How does a small protein grip a surface that makes several chemical demands at once? This site, on a dihydrodipicolinate synthase family protein from Bacillaceae, presents a strand whose backbone needs hydrogen-bond partners, a greasy patch beside it, and polar loops that are costly to pull out of water. All structures and outcomes here come from computational modelling, and real binding may differ.

Target: MLKEPFHIAVPTAFFEDESINIQGTIDHIRYLYKQGVKSVLVCGTTGEQHSLNSNEKIEILDRIVTEKELINNMEIIFGVSSIRQKEAEELAKNIRDTNISGILLGYPPYILPTQAEALIYTKTIINHCKKPTILYNNPNRTGFDLSPDKTHYYKVF

Starting binder, 77 residues: MSKEEEIEELEESLEESEEIVDEAIENGEKNVQPPVADVDEPIYLRFIAPNMTPERLRNSYEFAKQIAEEVLEDLLQ

Folding the sequences together gives this model.
Amino acid sequence: MLKEPFHIAVPTAFFEDESINIQGTIDHIRYLYKQGVKSVLVCGTTGEQHSLNSNEKIEILDRIVTEKELINNMEIIFGVSSIRQKEAEELAKNIRDTNISGILLGYPPYILPTQAEALIYTKTIINHCKKPTILYNNPNRTGFDLSPDKTHYYKVF
Amino acid sequence: MSKEEEIEELEESLEESEEIVDEAIENGEKNVQPPVADVDEPIYLRFIAPNMTPERLRNSYEFAKQIAEEVLEDLLQ
Repeated sequence: MLKEPFHIAVPTAFFEDESINIQGTIDHIRYLYKQGVKSVLVCGTTGEQHSLNSNEKIEILDRIVTEKELINNMEIIFGVSSIRQKEAEELAKNIRDTNISGILLGYPPYILPTQAEALIYTKTIINHCKKPTILYNNPNRTGFDLSPDKTHYYKVF
Repeated sequence: MSKEEEIEELEESLEESEEIVDEAIENGEKNVQPPVADVDEPIYLRFIAPNMTPERLRNSYEFAKQIAEEVLEDLLQ
């Protein structure tokens, strides 16, 4: 269960050659931790023009899970967005057996889905990560708006 | 916790979230901060839908509700 209502976004740091600066990213999280921040979002900012590939996200994840003081004393939410569904599934599998507190799931994945495909995608990711999940819907930025799948209406009554 | 208690807890959480969405729509708010639909064990879901019209906010909530119900059904099989 996620207990914090606010998640401070931590943008990924980069060197001038546009390679990821993992240590700079960790230093930013540690700074916030020392300022009393209880919850951060990593690899999930939508305000930046940069995208991370799957391998870069896994590198950041692998480093974060070794930062025992941070991961044991903060809620760390990991972003899953703007990547192909197969890569998002792999990232979700890598998150499952860690102390990551939850994920933020962005839409669309790399390929624009139908609403039925978005529903299946969401369930698939949740099933792989087995973590608290935040659904992020921002159509003004993405051009994709979540809505229920009316043709897949699962009548439970 | 029993299966009946888990279902009741989900229903209560969804009712609370729906009330937040209903109030935003009734007030005619077009740039409402997103409500949070918190679902306890066996699942935890929240949604963030910034700067939504009431119709889009309703649609975001209904999508999250559909996910929560279907995931719960799968876990209780």

The binder pairs its second strand with the target's Thr133 to Asn137 and lays its second helix alongside. Each trial makes one or more swaps in the parent, the best design so far, and is judged against it.

## Trial 1: Phe63Leu

Suppose we can only afford variants that improve binding. Does Phe63Leu qualify?

Prediction: It doesn't; modelled binding drops sharply. Phe63, on the binder's second helix, nestles among the target's Ala118, Leu119, Thr122, Leu135, Leu146 and Ser147. With leucine, the model cannot place the binder reliably. Leucine is greasy too, but may be too small to span this patch.

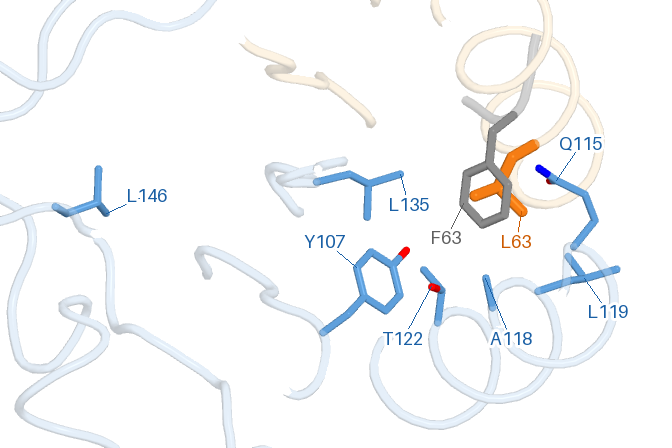
Phe63Leu, with the old side chain gray, the new one orange, and target residues including Leu119, Thr122 and Leu135 blue. Throughout, dashed lines are the polar contacts of just the one model drawn; the text follows the consensus of the predictions, so the two can differ.

## Trial 2: Arg46Lys and Phe63Leu

Is Arg46Lys with Phe63Leu likely to harm binding?

Prediction: Yes, likely very harmful. On the binder's pairing strand, Lys46 keeps arginine's hydrogen bond to target His7 but loses the one to Glu4's backbone. The binder shifts, and Leu63 reaches only Gln115, Ala118 and Leu119. Since Phe63Leu is costly alone, we cannot judge the lysine.

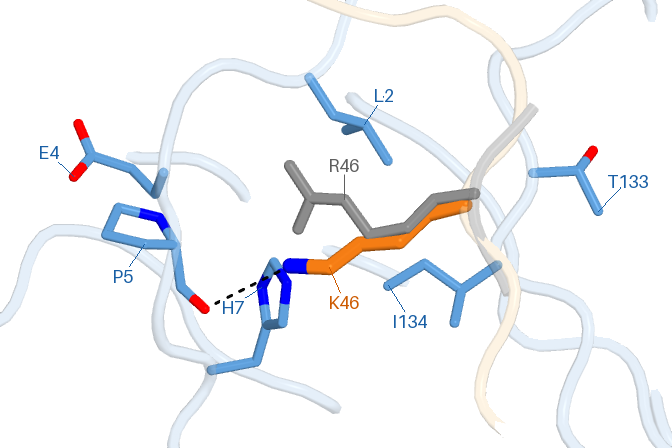
Arg46Lys near target Glu4, His7, Thr133 and Ile134.

## Trial 3: Phe63Leu and Val71Ile

Can Phe63Leu with Val71Ile be regarded as beneficial for engaging the target?

Prediction: No, the pair is strongly detrimental in the model. Val71, farther along the same helix, only grazes target Lys123. Isoleucine adds a carbon there, but no dependable complex emerges, just as with Leu63 alone.

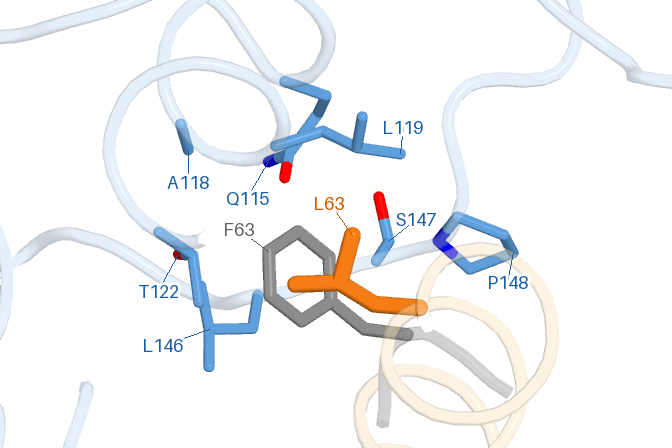
Phe63Leu, overlaid on the parent's pose, near target Leu119, Thr122 and Leu146.

## Trial 4: Asp38Glu

If we drop Asp38Glu from the panel, do we miss a better binder?

Prediction: No; computed binding declines. Position 38 lies in the binder's first strand, and neither acid makes lasting contact with the target. The contacts do not explain this loss.

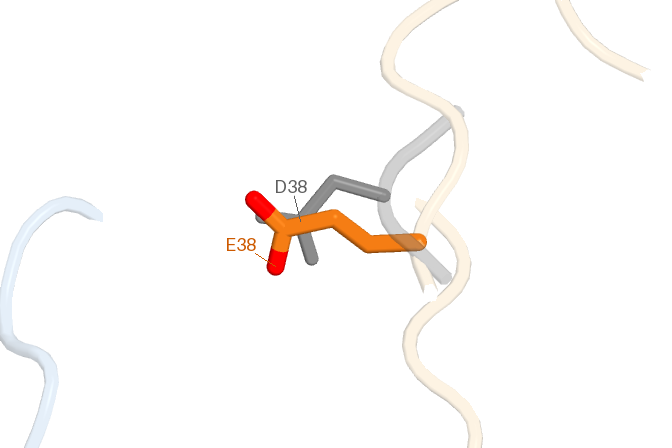
Asp38Glu, with no target residue close enough to draw.

## Trial 5: Phe63Tyr

Does Phe63Tyr make a worse binder than the parent?

Prediction: Yes, it is expected to bind far worse. Tyrosine keeps the ring and adds only a hydroxyl, yet the binder's placement becomes uncertain. Perhaps the patch around target Leu119 and Leu146 offers that polar tip neither room nor a partner.

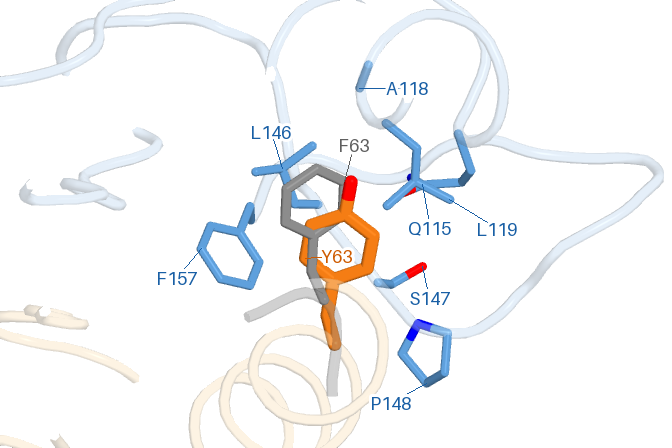
Phe63Tyr near target Ala118, Leu119 and Leu146.

## Trial 6: Phe47Leu

Should Phe47Leu go into an affinity-maturation round?

Prediction: Yes; it seems to boost modelled binding. Both side chains, on the binder's pairing strand, rest against target Leu135, and after the swap the binder's Leu45 reaches it too. The smaller residue may let the strands settle together more snugly. This variant becomes the parent.

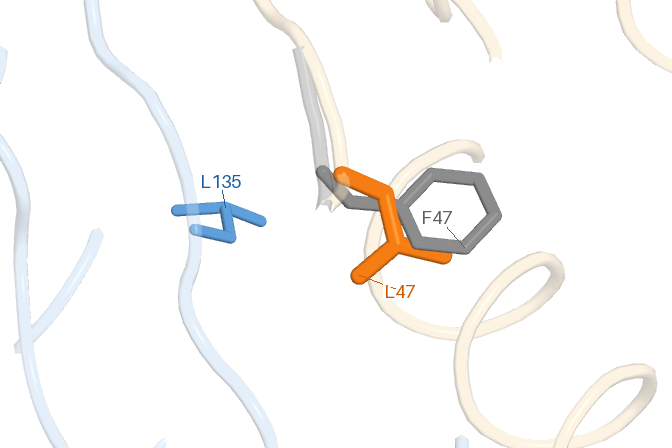
Phe47Leu beside target Leu135.

## Trial 7: Phe63Leu

On a budget that covers only improvements, does Phe63Leu qualify in the Leu47 parent?

Prediction: It doesn't; computed binding falls steeply. The parent's Phe63 fills the same patch and also touches target Pro148, while leucine again yields no trustworthy arrangement. What suits position 47 need not suit position 63.

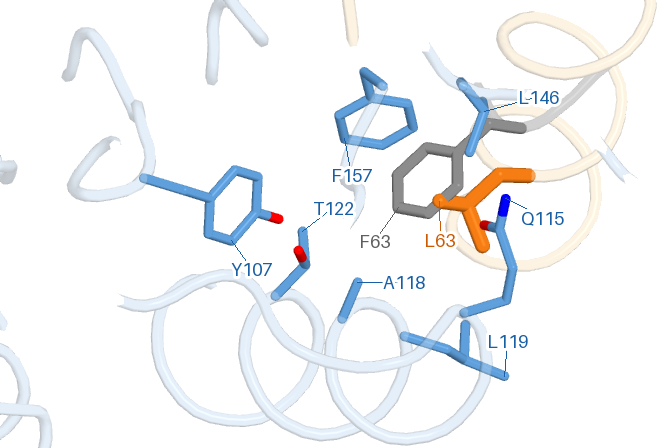
Phe63Leu near target Tyr107, Leu119, Thr122 and Leu146.

## Trial 8: Glu62Ala and Phe63Trp

Are Glu62Ala and Phe63Trp together likely to harm binding?

Prediction: Yes, likely severely. Ala62 still meets target Pro148, but Trp63 loses Leu135 and Pro148. The binder's Leu45 also leaves Leu135, and its Arg56 loses a hydrogen bond to Asn140. The larger ring may wedge the interface apart, though neither swap is tested alone.

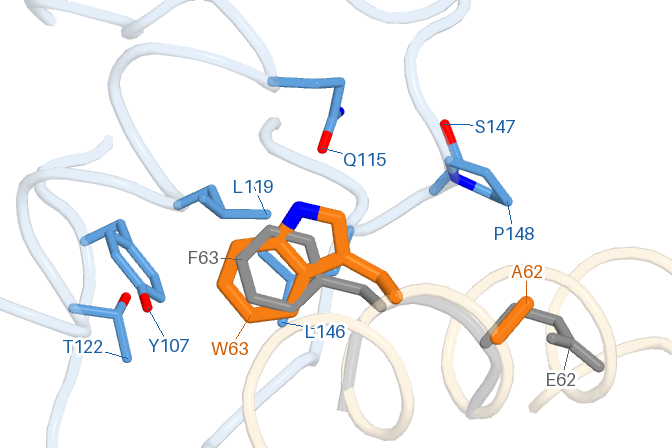
Phe63Trp and Glu62Ala near target Leu119, Leu146 and Pro148.

## Trial 9: Ala49Leu

Can we count Ala49Leu as beneficial for target engagement?

Prediction: No, it is computed to be highly detrimental. Ala49, in the pairing strand, just brushes target Asn137. Leucine presses against it, and the binder's Gln66 picks up Tyr153. More contact is not necessarily better: greasy bulk may crowd Asn137, whose backbone takes part in the pairing.

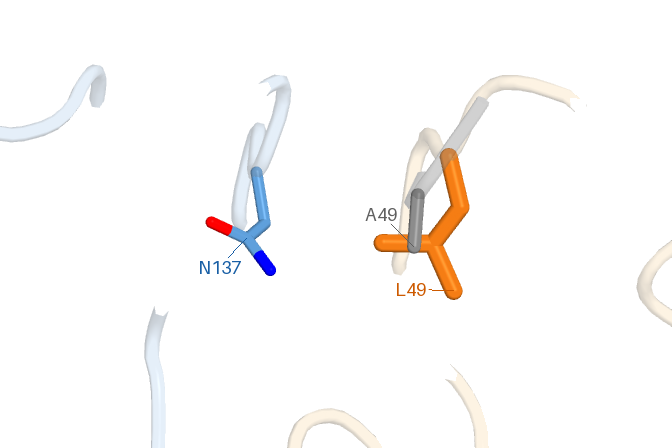
Ala49Leu beside target Asn137.

## Trial 10: Gln33Leu and Gln66Met

Would leaving out Gln33Leu with Gln66Met mean missing a better binder?

Prediction: No; expected binding declines. In a binder loop, Leu33 gives up glutamine's faint touch on target Pro5. On the helix, Met66 keeps Leu119 and gains Pro148, but cannot reproduce the hydrogen bond to Asp149's backbone. That loss may matter, although the swaps cannot be separated.

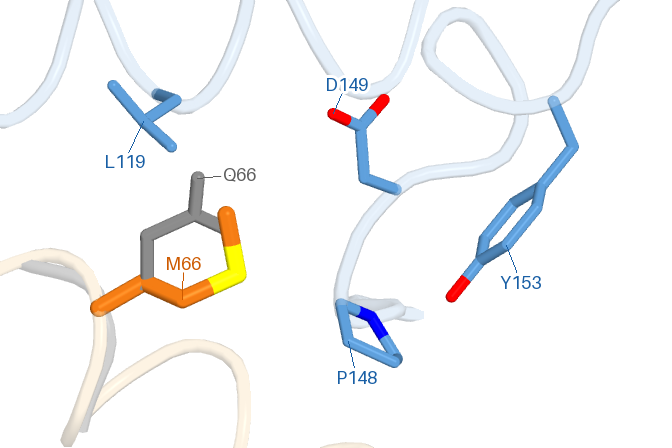
Gln66Met near target Leu119, Pro148 and Asp149.

## Trial 11: Pro42Trp and Asp74Tyr

Is the binder worse than the parent after Pro42Trp and Asp74Tyr?

Prediction: Yes, it binds worse in the model. Loop residue Pro42 skims target Lys131, whereas tryptophan leans on Lys130. Near the helix's end, Tyr74 touches Asn127 but gives up aspartate's salt bridge to Lys123. Losing that charge pair or the loop's rigid proline could each be responsible.

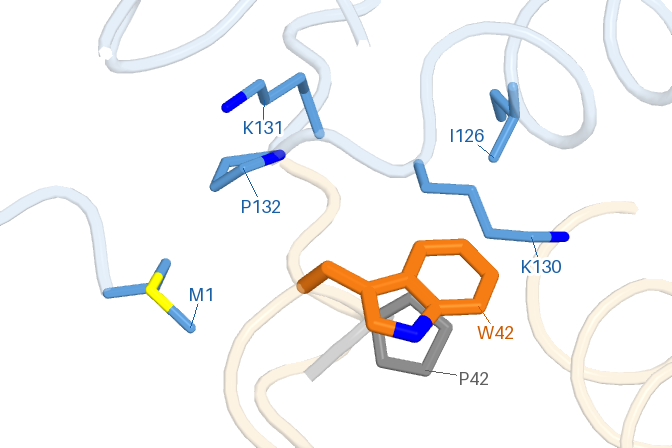
Pro42Trp near target Lys130, Lys131 and Pro132.

## Trial 12: Phe63Asn

Does Phe63Asn belong in the maturation round?

Prediction: No; it seems to undermine modelled binding badly. A small polar amide replaces the ring that covers target Leu119, Leu135 and Leu146, and no convincing complex results. Taken together, the variants here suggest that both shape and nonpolar character matter.

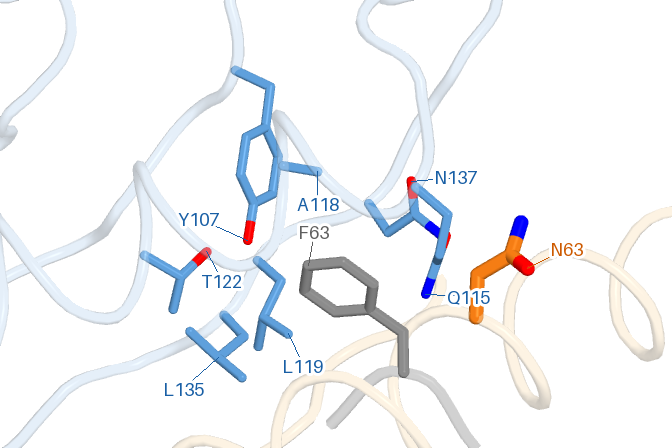
Phe63Asn near target Leu119, Thr122 and Leu135.

## Trial 13: Asn59Phe

With funds only for improved binders, does Asn59Phe make the cut?

Prediction: It doesn't; computed binding goes down. Asn59, a helical turn before Phe63, lies against target Ser147. Phenylalanine meets Gln115 instead, and the binder's Arg56 and Gln66 lose their hydrogen bonds to Asn140 and Asp149. The ring may nudge the helix out of place.

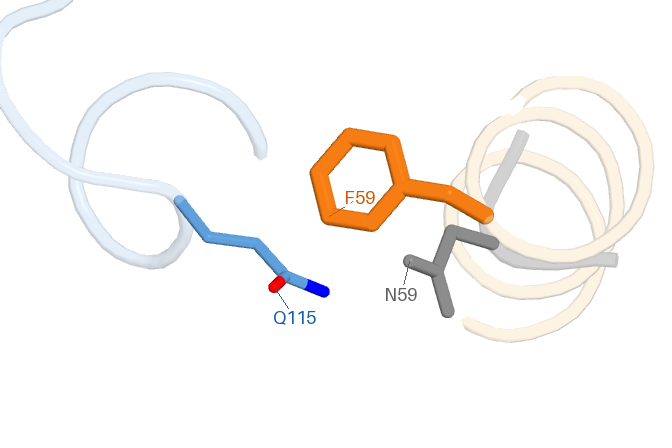
Asn59Phe near target Gln115, with the parent overlaid on the new pose.

## Trial 14: Ala49Tyr

Is Ala49Tyr likely to be harmful to binding?

Prediction: Yes, likely very harmful. A large ring replaces the methyl group beside target Asn137, and the model finds no reliable way to seat the binder. Leucine and tyrosine differ chemically but are both bulky, which points to a lack of space.

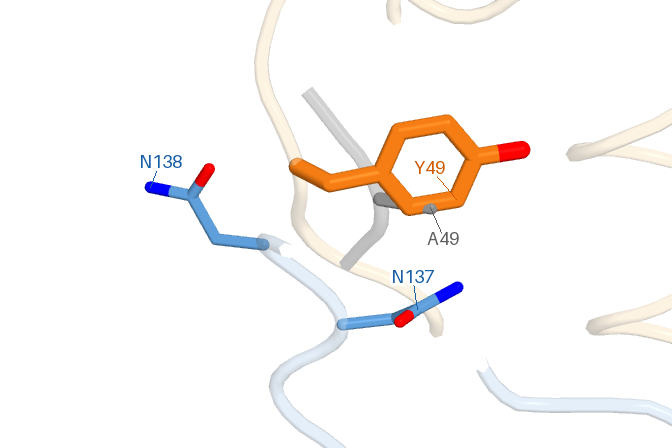
Ala49Tyr near target Asn137 and Asn138.

## Trial 15: Pro50Glu

Can Pro50Glu be considered beneficial for engaging the target?

Prediction: Yes, the model finds it beneficial. Pro50 ends the pairing strand against target Tyr136 and Asn138. Glutamate keeps those contacts, hydrogen-bonds to both, and adds a backbone bond with Asn137. Proline has no backbone NH, so replacing it plausibly extends the pairing. The binder's Asn51 also gains a hydrogen bond to Asn138, while its Met52 leaves Asn137. Glu50 joins Leu47 in the parent.

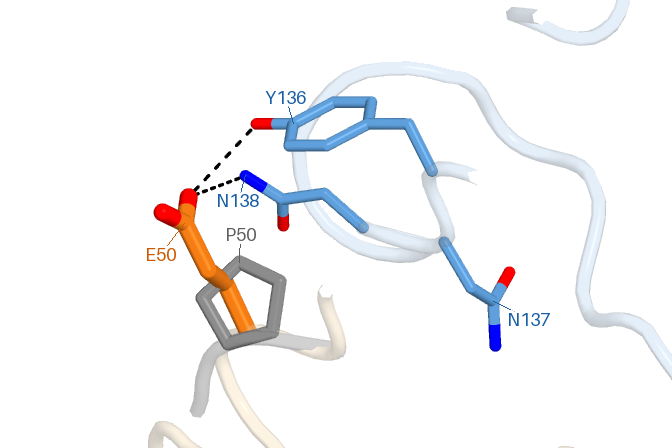
Pro50Glu near target Tyr136, Asn137 and Asn138.

## Trial 16: Asn51Ala and Glu62Asp

If we set aside Asn51Ala with Glu62Asp, do we lose a better binder?

Prediction: No; expected binding declines steeply. In the loop after the strand, Ala51 still touches target Asn140 but cannot keep the hydrogen bond to Asn138. Asp62 still meets Pro148, though aspartate generally suits a helix less well than glutamate. Either swap could contribute.

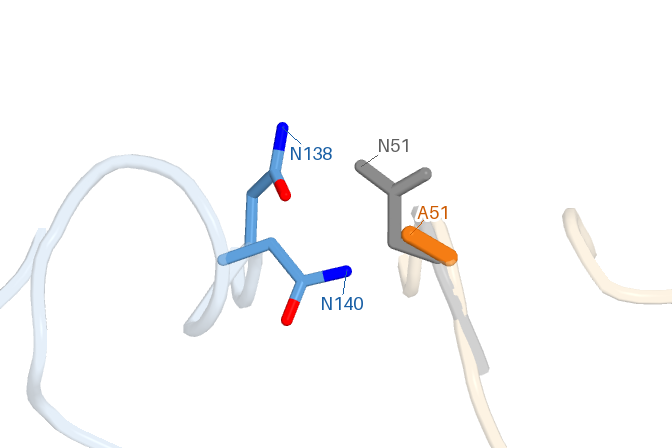
Asn51Ala near target Asn138 and Asn140.

## Trial 17: Glu69Lys and Val71Ile

Do Glu69Lys and Val71Ile leave us with a worse binder than the parent?

Prediction: No, this variant is expected to bind better. Glu69, on the second helix, has no stable target partner, whereas lysine lies against Tyr154 and Phe157; long, positively charged side chains often suit aromatic rings. Ile71 firms up valine's glancing contact with Ile126. The binder's first helix also reaches Phe157, through Leu10 and Glu11. We cannot divide the credit, and both swaps enter the parent.

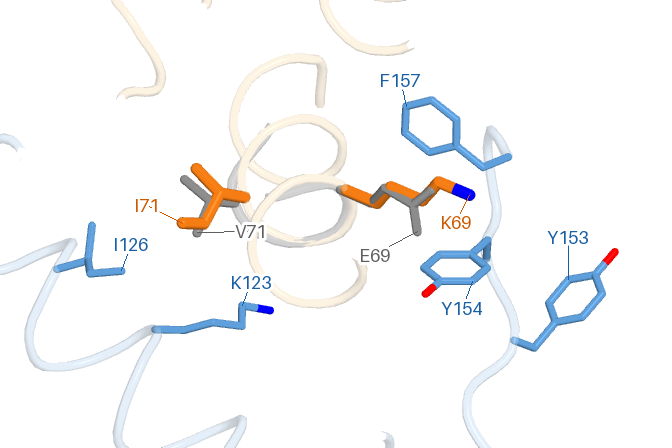
Glu69Lys and Val71Ile near target Ile126, Tyr154 and Phe157.

## Trial 18: Asn59Ala

Should Asn59Ala advance to affinity maturation?

Prediction: No; it seems to weaken modelled binding greatly. Alanine loses asparagine's contact with target Ser147, and the binder's Ile7 and Leu10 let go of Phe157. Since phenylalanine also loses Ser147, a modest polar side chain may fit this spot best.

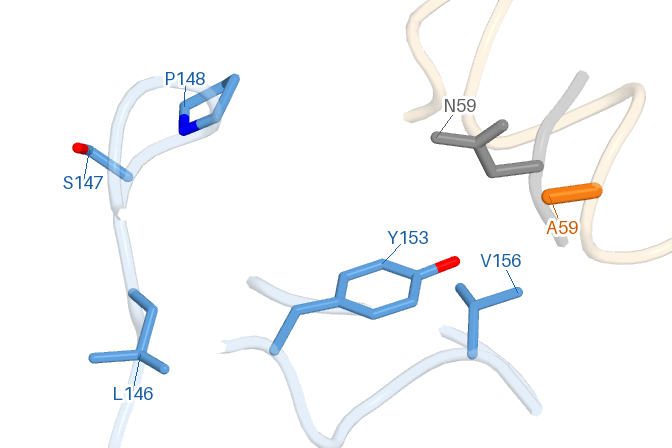
Asn59Ala near target Leu146, Ser147 and Pro148.

## What the target asks for

The best design comes from trial 17 and carries Phe47Leu, Pro50Glu, Glu69Lys and Val71Ile. It is predicted to bind far better than the starting binder, through a confidently modelled interface.

Final binder: MSKEEEIEELEESLEESEEIVDEAIENGEKNVQPPVADVDEPIYLRLIAENMTPERLRNSYEFAKQIAKEILEDLLQ

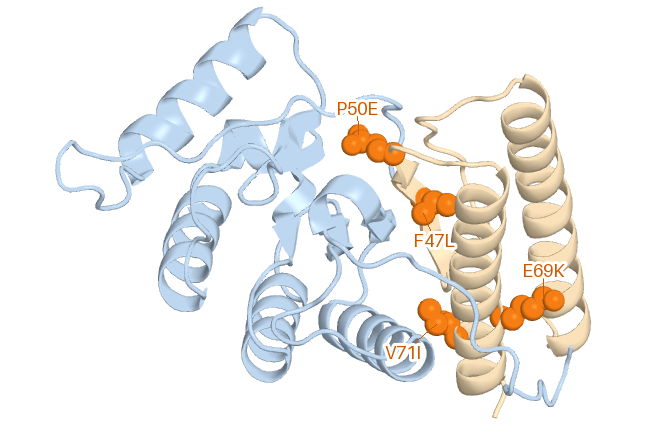
The final complex, with the target pale blue, the binder pale orange, and side chains that differ from the start as orange spheres.

The predictions favor a binder strand that pairs with target Thr133 to Asn137 through Tyr44, Arg46, Ile48 and Glu50. Along it, they prefer leucine to phenylalanine at 47, little bulk at 49, and at 50 a residue that can hydrogen-bond through both backbone and side chain.

On the binder's second helix, they favor Phe63 in the nonpolar patch and Asn59 against target Ser147. Lys69 and Ile71, supported as a pair, extend the interface to the target's Tyr154, Phe157 and Ile126. The binder's polar links also look worth keeping, though none is tested in isolation: Asn51 to Asn138, Arg56 to Asn140 and Asp145, Gln66 to Asp149, and Glu70 and Asp74 to Lys123.

The predictions argue against replacing Phe63, even with close relatives, against enlarging Ala49, against a ring or a mere methyl at 59, and against trading polar partnerships for extra greasy contact.